A nanobody against a bacterial STAS domain-containing protein

The nanobody covered a largely helical surface of a bacterial STAS domain-containing protein, where leucines, small alanines and a tyrosine lay beside exposed arginines.

Target sequence: MIERSADRLNVSGAMVMDNARVLLGEGCAQMTKGDVVFDLSAVAEADSSAVAVMLGWLRHAVRIGAKVSFSGVPAGVLSLAELYGITALLPQA

Starting nanobody: QVQLQESGGGLVQPGGSLRLSCTASESIDDFFAMGWYRQISGKERELVARILLIIDKTDYSDSVKGRFTITRDNTKNTVYLQMNSLKRGDTAVYYCNALNLNGGGIEQIWGQGTQVTVSS

In silico complex, binder last:
């Protein structure tokens, strides 16, 4: 679930394969040009699809001229990003 | 399924140069990263150079900095590795690698590899 407050998109619940497409769509739909922060501190559960969703949000941001950053990213998700060598694509706010 | 085709490997003397090419079977405009890893005989595959394509940022291993240059040509779906001042220690199989998304997941794509041999 994604709720926007100003330039912050607050992500809650799970980020898993079953809901990855919905999360991708919700984040992209609420993203606006300019700076946007995805706050993941309320994410209770995440698998490898979380990194894929975050990369999908990055791709959309580049296309529309938005700048995304992330806060409260679960440690397991950061570890996966390091494994893929892509932490520079997921700048922390 | 994206495929990667490497070319440009071969035999070269120490101090010589080679240029590797890697061409994707589809557009790389939306790829997240492309680059090269190498496997020196008896060792694990290691990063050589990569471009984080979506943010246009390059990354090099310390062992090749100043000698190797990675560039891209999106119109040809290709990345290039210019290898100068080659040393015997650069002898390896060089593999192209790309990172993209497929079906909601992360997709890593590998080429079949091209041999680079530095010998006099």
């Amino acid at each position: 679930m994604i709720e926007r407050s100003a330039d912050r998109l607050n992500v809650s619940g799970a980020m898993v394969m079953d809901n990855a497409r919905v999360l991708l769509g919700e984040g992209c739909a609420q993203m606006t040009k300019g700076d946007v922060v995805f706050d993941l501190s309320a994410v209770a559960e995440a698998d490898s699809s979380a990194v894929a969703v975050m990369l999908g949000w990055l791709r959309h941001a580049v296309r529309i001229g938005a700048k995304v950053s992330f806060s409260g990213v679960p440690a397991g998700v950061l570890s996966l990003a390091e494994l893929y060598g892509i932490t520079a694509l997921l700048p922390q706010a | 399924q994206v495929q990667l085709q490497e070319s440009g490997g071969g035999l070269v003397q120490p101090g010589g140069s080679l240029r590797l090419s890697c061409t994707a079977s589809e557009s790389i405009d939306d790829f997240f990263a492309m680059g090269w890893y190498r496997q020196i005989s008896g060792k694990e595959r290691e990063l050589v150079a990569r471009i984080l394509l979506i943010i246009d940022k390059t990354d090099y291993s310390d062992s090749v900095k100043g000698r190797f240059t990675i560039t891209r040509d999106n119109t040809k779906n290709t990345v290039y590795l210019q290898m100068n001042s080659l040393k015997r220690g650069d002898t390896a199989v060089y593999y192209c690698n790309a990172l993209n998304l497929n079906g909601g997941g992360i997709e890593q794509i590998w080429g079949q590899g091209t041999q680079v041999t530095v010998s006099s």

Residues are numbered sequentially along each chain, not by an antibody scheme. All structures and effects came from comparing computed models, and none was measured.

Initially, the binder's CDR1 met target Arg59 through Asp30 and Phe32. In CDR2, Arg50 hydrogen-bonded to the target backbone at Tyr84 and Gly85, while Leu52, Ile54 and Ile55 gathered around target Leu89. CDR3 laid Leu101 and Ile106 against target Ala52 and Leu55. This design was the first baseline, and every mutation below was in the binder.

The first variant, Leu101 to Val in CDR3, was predicted to be harmless but no improvement. Valine still reached target Ala52 and Leu55, suggesting that a shorter aliphatic side chain sufficed. The baseline stayed as it was.

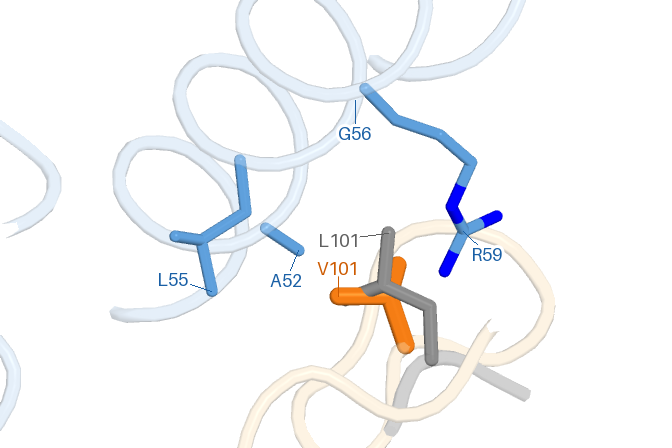
Leu101 to Val near target Ala52 and Leu55, with the old side chain gray, the new one orange and target residues blue. The close-ups each come from a single predicted structure, whose polar contacts are dashed; the description keeps to bonds found in a majority of the models.

Combining Asp30 to Ser, Phe32 to Tyr, Ala33 to Ser and Ile106 to Pro was predicted to be severely damaging. The model could not place this variant reliably. Losing Asp30's salt bridge to target Arg63, or constraining CDR3 with proline, might have mattered, but the mutations could not be separated.

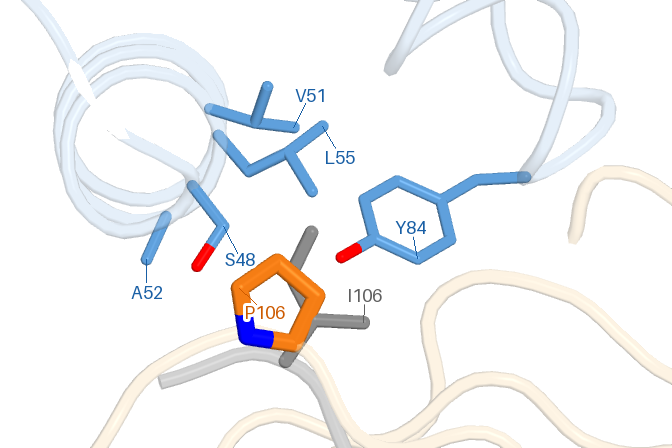
Ile106 to Pro near target Val51, Ala52, Leu55 and Tyr84.

Gly104 to Phe, in CDR3, was predicted to strengthen binding. Glycine had only grazed the target, whereas the ring lay against Met17, Ala20, Arg21, Leu24 and Val53. It probably buried a mostly nonpolar patch that had been left open. This variant became the baseline.

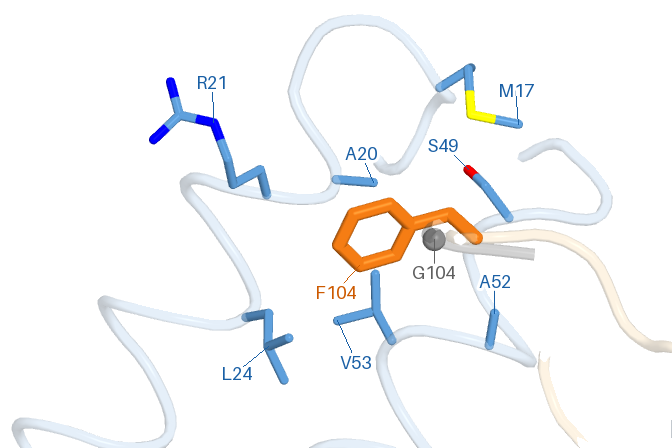
Gly104 to Phe among target Met17, Ala20, Arg21, Leu24 and Val53.

The calculation strongly disfavored Phe32 to Arg with Asn100 to Ala and Leu101 to Phe. Phe32 had touched target Leu55, Arg59 and Leu89; arginine kept only Leu55 and brought a positive charge close to Arg59. Phe101 lost Leu55, while position 100 had contributed little contact. Repulsion was a plausible cause, though not isolated.

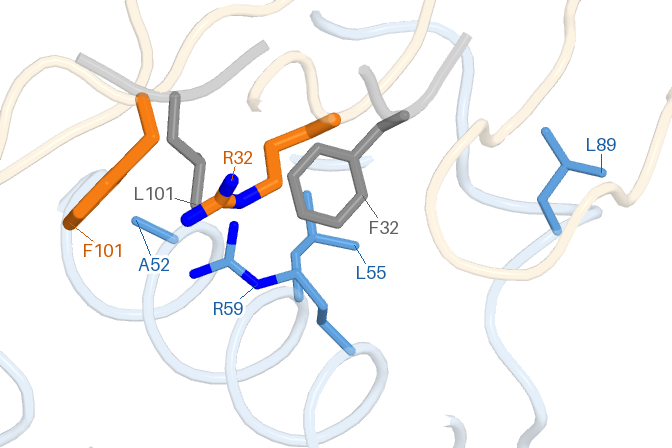
Phe32 to Arg and Leu101 to Phe near target Ala52, Leu55 and Arg59.

Phe32 to Leu alone was predicted to be tolerated, without displacing the baseline. Leucine retained target Leu55 but no longer reached Arg59 or Leu89, so the ring's extra contacts were apparently dispensable.

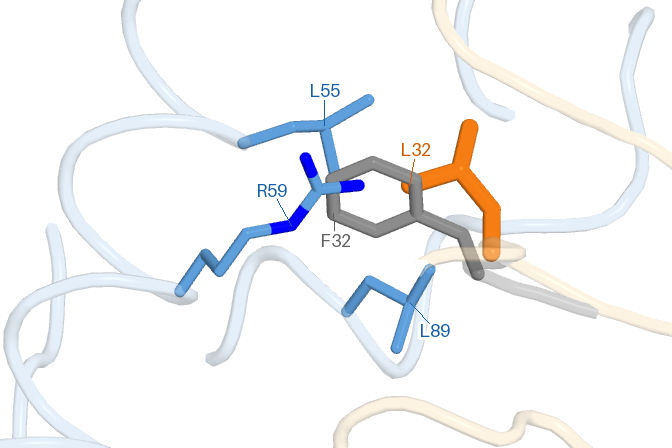
Phe32 to Leu beside target Leu55, Arg59 and Leu89.

Changing Leu99 to Gln in CDR3 was predicted to weaken binding. In the baseline, leucine rested against target Tyr84 and Ile86. Glutamine traded those contacts for a hydrogen bond to the Tyr84 backbone, probably poor compensation for the lost nonpolar burial.

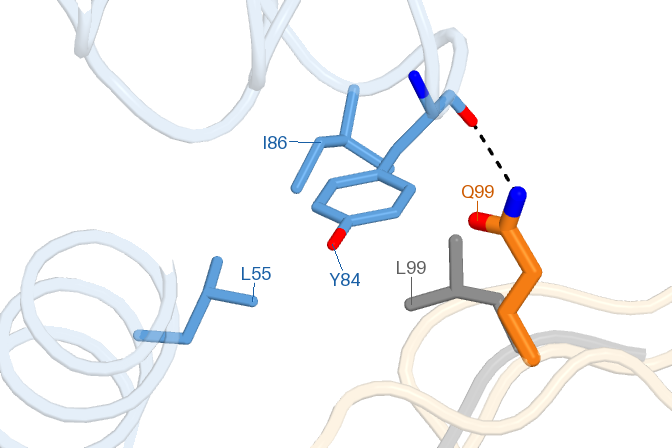
Leu99 to Gln near target Tyr84 and Ile86.

Together, Phe32 to Ile, Arg50 to Met, Ile54 to Arg and Leu101 to Phe were predicted to be very harmful. No dependable binding arrangement emerged. Methionine could not replace Arg50's hydrogen bonds, and Arg54 put a positive charge where isoleucine had touched target Arg59; either might have contributed.

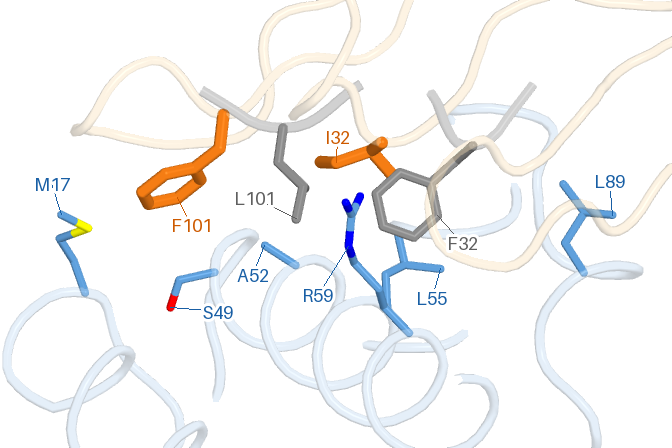
Leu101 to Phe and Phe32 to Ile near target Ala52, Leu55, Arg59 and Leu89.

A variant carrying Ile54 to Thr, Leu101 to Ile, Phe104 to Leu and Ile106 to Thr was disfavored by the calculation. Leu104 kept target Ala20 and Arg21 but lost Met17, Leu24 and Val53, and Thr54 kept only Leu58. Ile101 added contact with target Arg59 and Thr106 hydrogen-bonded to Tyr84, but these gains seemingly could not offset the reduced hydrophobic coverage.

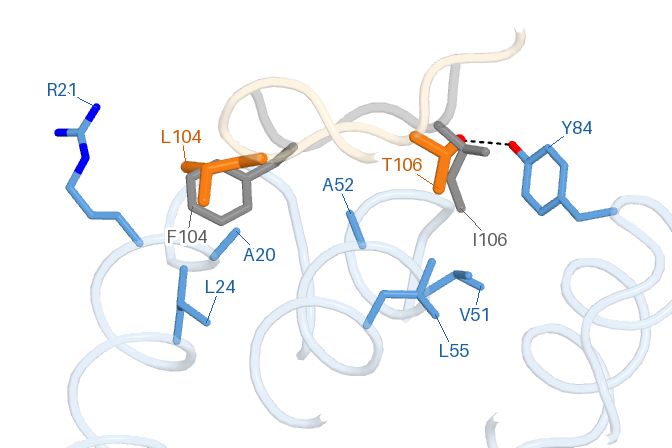
Phe104 to Leu and Ile106 to Thr near target Ala20, Arg21, Val51 and Tyr84.

Ile106 to Leu was predicted to leave binding essentially unchanged, and was not adopted. Leucine kept target Val51 and Tyr84 and added Leu55, while binder Leu101 lost Leu55 and Leu99 lost Ile86. The nonpolar contacts seemed merely redistributed.

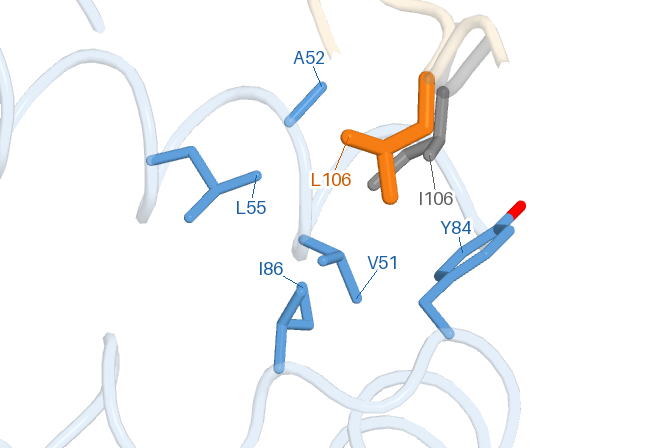
Ile106 to Leu beside target Val51, Leu55 and Tyr84.

Asp30 to Gly, Leu52 to His, Ile54 to Thr and Phe104 to Glu were jointly predicted to be harmful. Gly30 preserved the backbone hydrogen bond to target Arg59, and His52 added Ile86 and Ala88, but Thr54 only skimmed the surface. Glu104 formed a salt bridge with target Arg21 while giving up Met17, Leu24 and Val53. An exposed ion pair was probably a poor substitute for the buried ring, although the blame could have been shared.

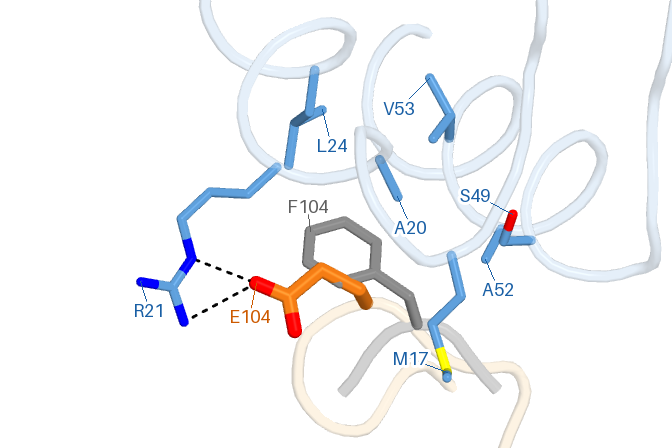
Phe104 to Glu near target Met17, Arg21, Leu24 and Val53.

Phe32 to Asp, Leu52 to Trp and Leu99 to Met were predicted to weaken binding greatly as a set. The pose became too uncertain to interpret. A carboxylate beside target Leu55 and Leu89, or a bulky tryptophan against Leu89, could have been responsible.

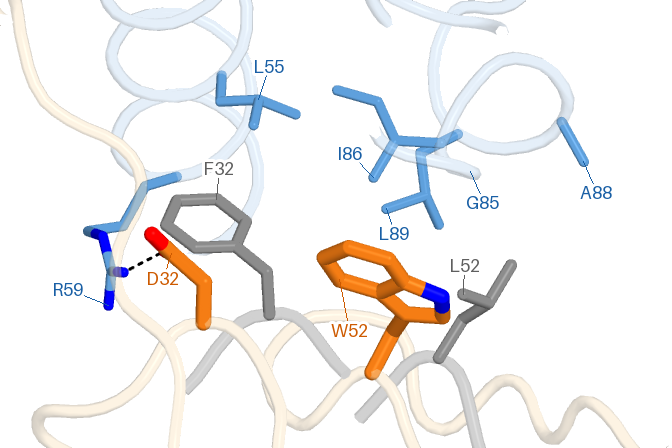
Leu52 to Trp and Phe32 to Asp near target Leu55, Arg59 and Leu89.

For Asp30 to Leu with Arg50 to Tyr and Ile106 to Gly, the predicted damage was large. The model again found no trustworthy placement. Glycine removed the side chain that had covered target Val51 and Tyr84, and tyrosine was unlikely to reproduce arginine's bonds to the target backbone.

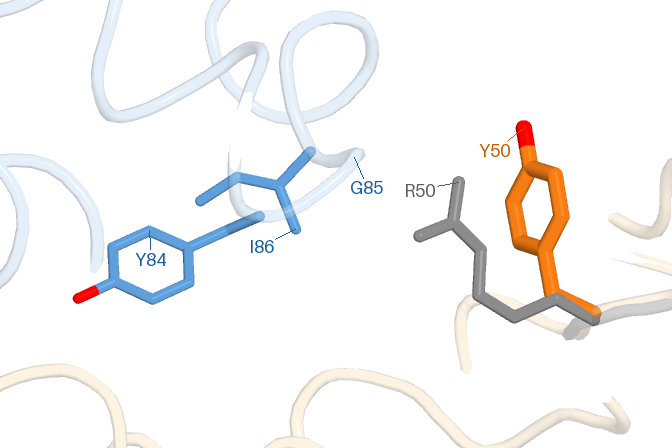
Arg50 to Tyr near target Tyr84, Gly85 and Ile86, with the variant superimposed on the earlier design's pose.

The combination of Phe32 to Tyr, Ile54 to Leu, Gly105 to Lys and Ile106 to Leu was predicted to be advantageous. Tyr32 kept the ring's contacts and added a hydrogen bond to target Arg59, which also formed a salt bridge with binder Asp30. Leu54 exchanged target Leu89 for Val62, Lys105 reached Met17, and Leu106 held Val51 and Tyr84. Extra bonding with little loss of packing may explain the gain, though no single mutation could be credited. All four entered the baseline.

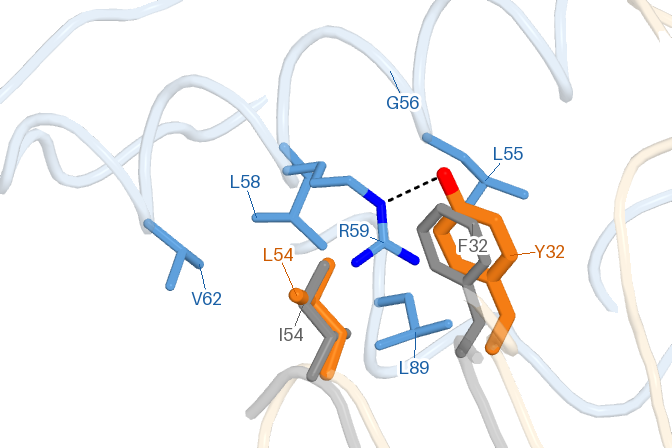
Phe32 to Tyr and Ile54 to Leu near target Leu55, Leu58, Arg59 and Val62.

Asp30 to Asn, Leu53 to Val and Leu101 to Val were together predicted to be helpful. Asn30 kept the backbone hydrogen bond to target Arg59 but lost the salt bridge, Val101 still touched Ala52, and position 53 remained off the interface. Binder Leu106 gained target Ala52 while Leu54 lost Val62. These contacts did not explain the improvement, but the variant became the baseline.

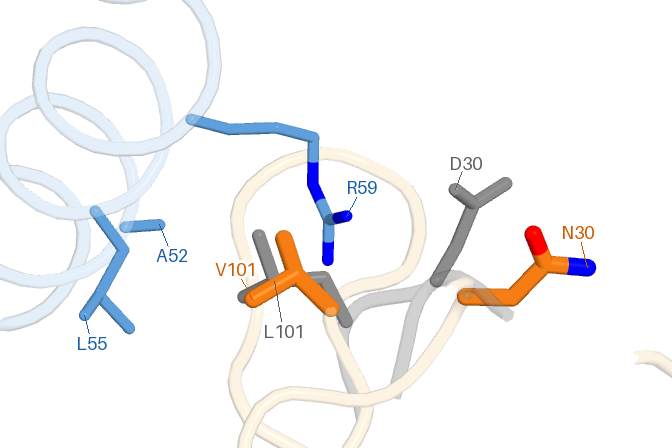
Asp30 to Asn and Leu101 to Val near target Ala52, Leu55 and Arg59.

On its own, Leu106 to Glu was strongly disfavored by the calculation. Glutamate still lay against target Val51, Ala52 and Tyr84 and even hydrogen-bonded to the Ala52 backbone, though binder Phe31 lost its backbone bond to Arg59. Stripping water from a charge in such nonpolar surroundings was the likely cost.

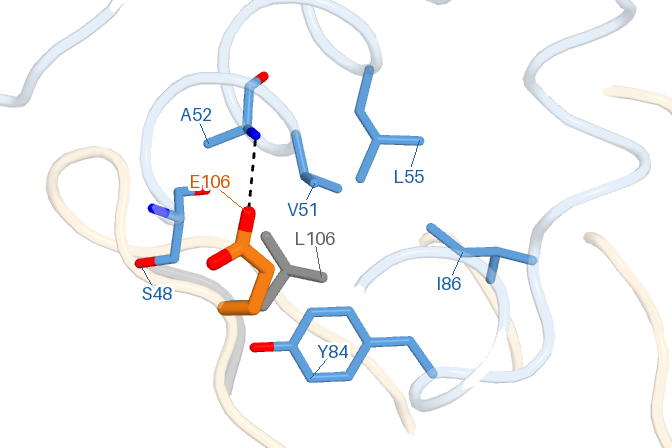
Leu106 to Glu among target Val51, Ala52 and Tyr84.

Arg50 to His, Phe104 to Arg and Leu106 to Asn were predicted to be highly damaging in combination. No reliable complex was obtained. The variant shortened a hydrogen-bonding side chain and made two hydrophobic contacts polar, with Arg104 possibly also repelled by target Arg21.

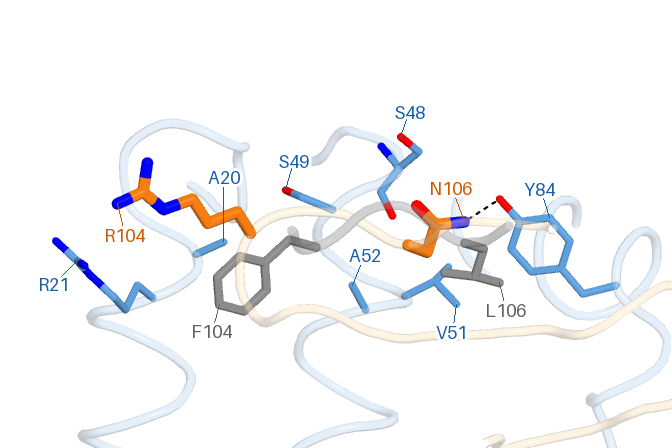
Phe104 to Arg and Leu106 to Asn near target Arg21, Val51, Ala52 and Tyr84.

The best design overall carried Asn30, Tyr32, Val53, Leu54, Val101, Phe104, Lys105 and Leu106. It was predicted to bind far better than the starting nanobody, with a confidently modelled interface.

Final sequence: QVQLQESGGGLVQPGGSLRLSCTASESIDNFYAMGWYRQISGKERELVARILVLIDKTDYSDSVKGRFTITRDNTKNTVYLQMNSLKRGDTAVYYCNALNVNGFKLEQIWGQGTQVTVSS

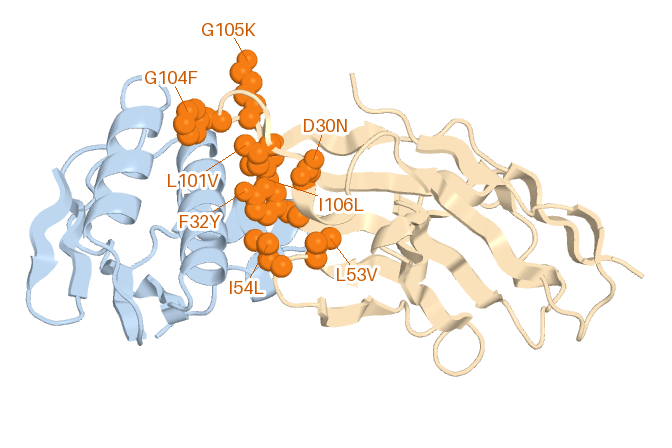
The final complex, with the target pale blue, the binder pale orange and side chains differing from the start as orange spheres.

The predictions favored broad nonpolar coverage of this target. The clearest gain came from an aromatic ring at binder position 104, over target Met17, Ala20, Leu24 and Val53. They also favored leucine or isoleucine at 106 against target Val51 and Tyr84, and leucine at 99 against Tyr84 and Ile86. Valine sufficed at 101, and aliphatic residues at 52, 54 and 55 covered target Leu58, Ala88 and Leu89.

The favored polar contacts centered on target Arg59, which bonded to the CDR1 backbone and Tyr32 without needing an acidic partner at 30, and on the target backbone at Tyr84 and Gly85, held by binder Arg50. Every variant replacing Arg50 fared much worse, though always with other mutations present. The calculations argued against glutamate at 106, glutamine at 99 and, less directly, charges at 32 or 104. On this surface, a new hydrogen bond or salt bridge was not predicted to repay the loss of a well-placed hydrophobic side chain.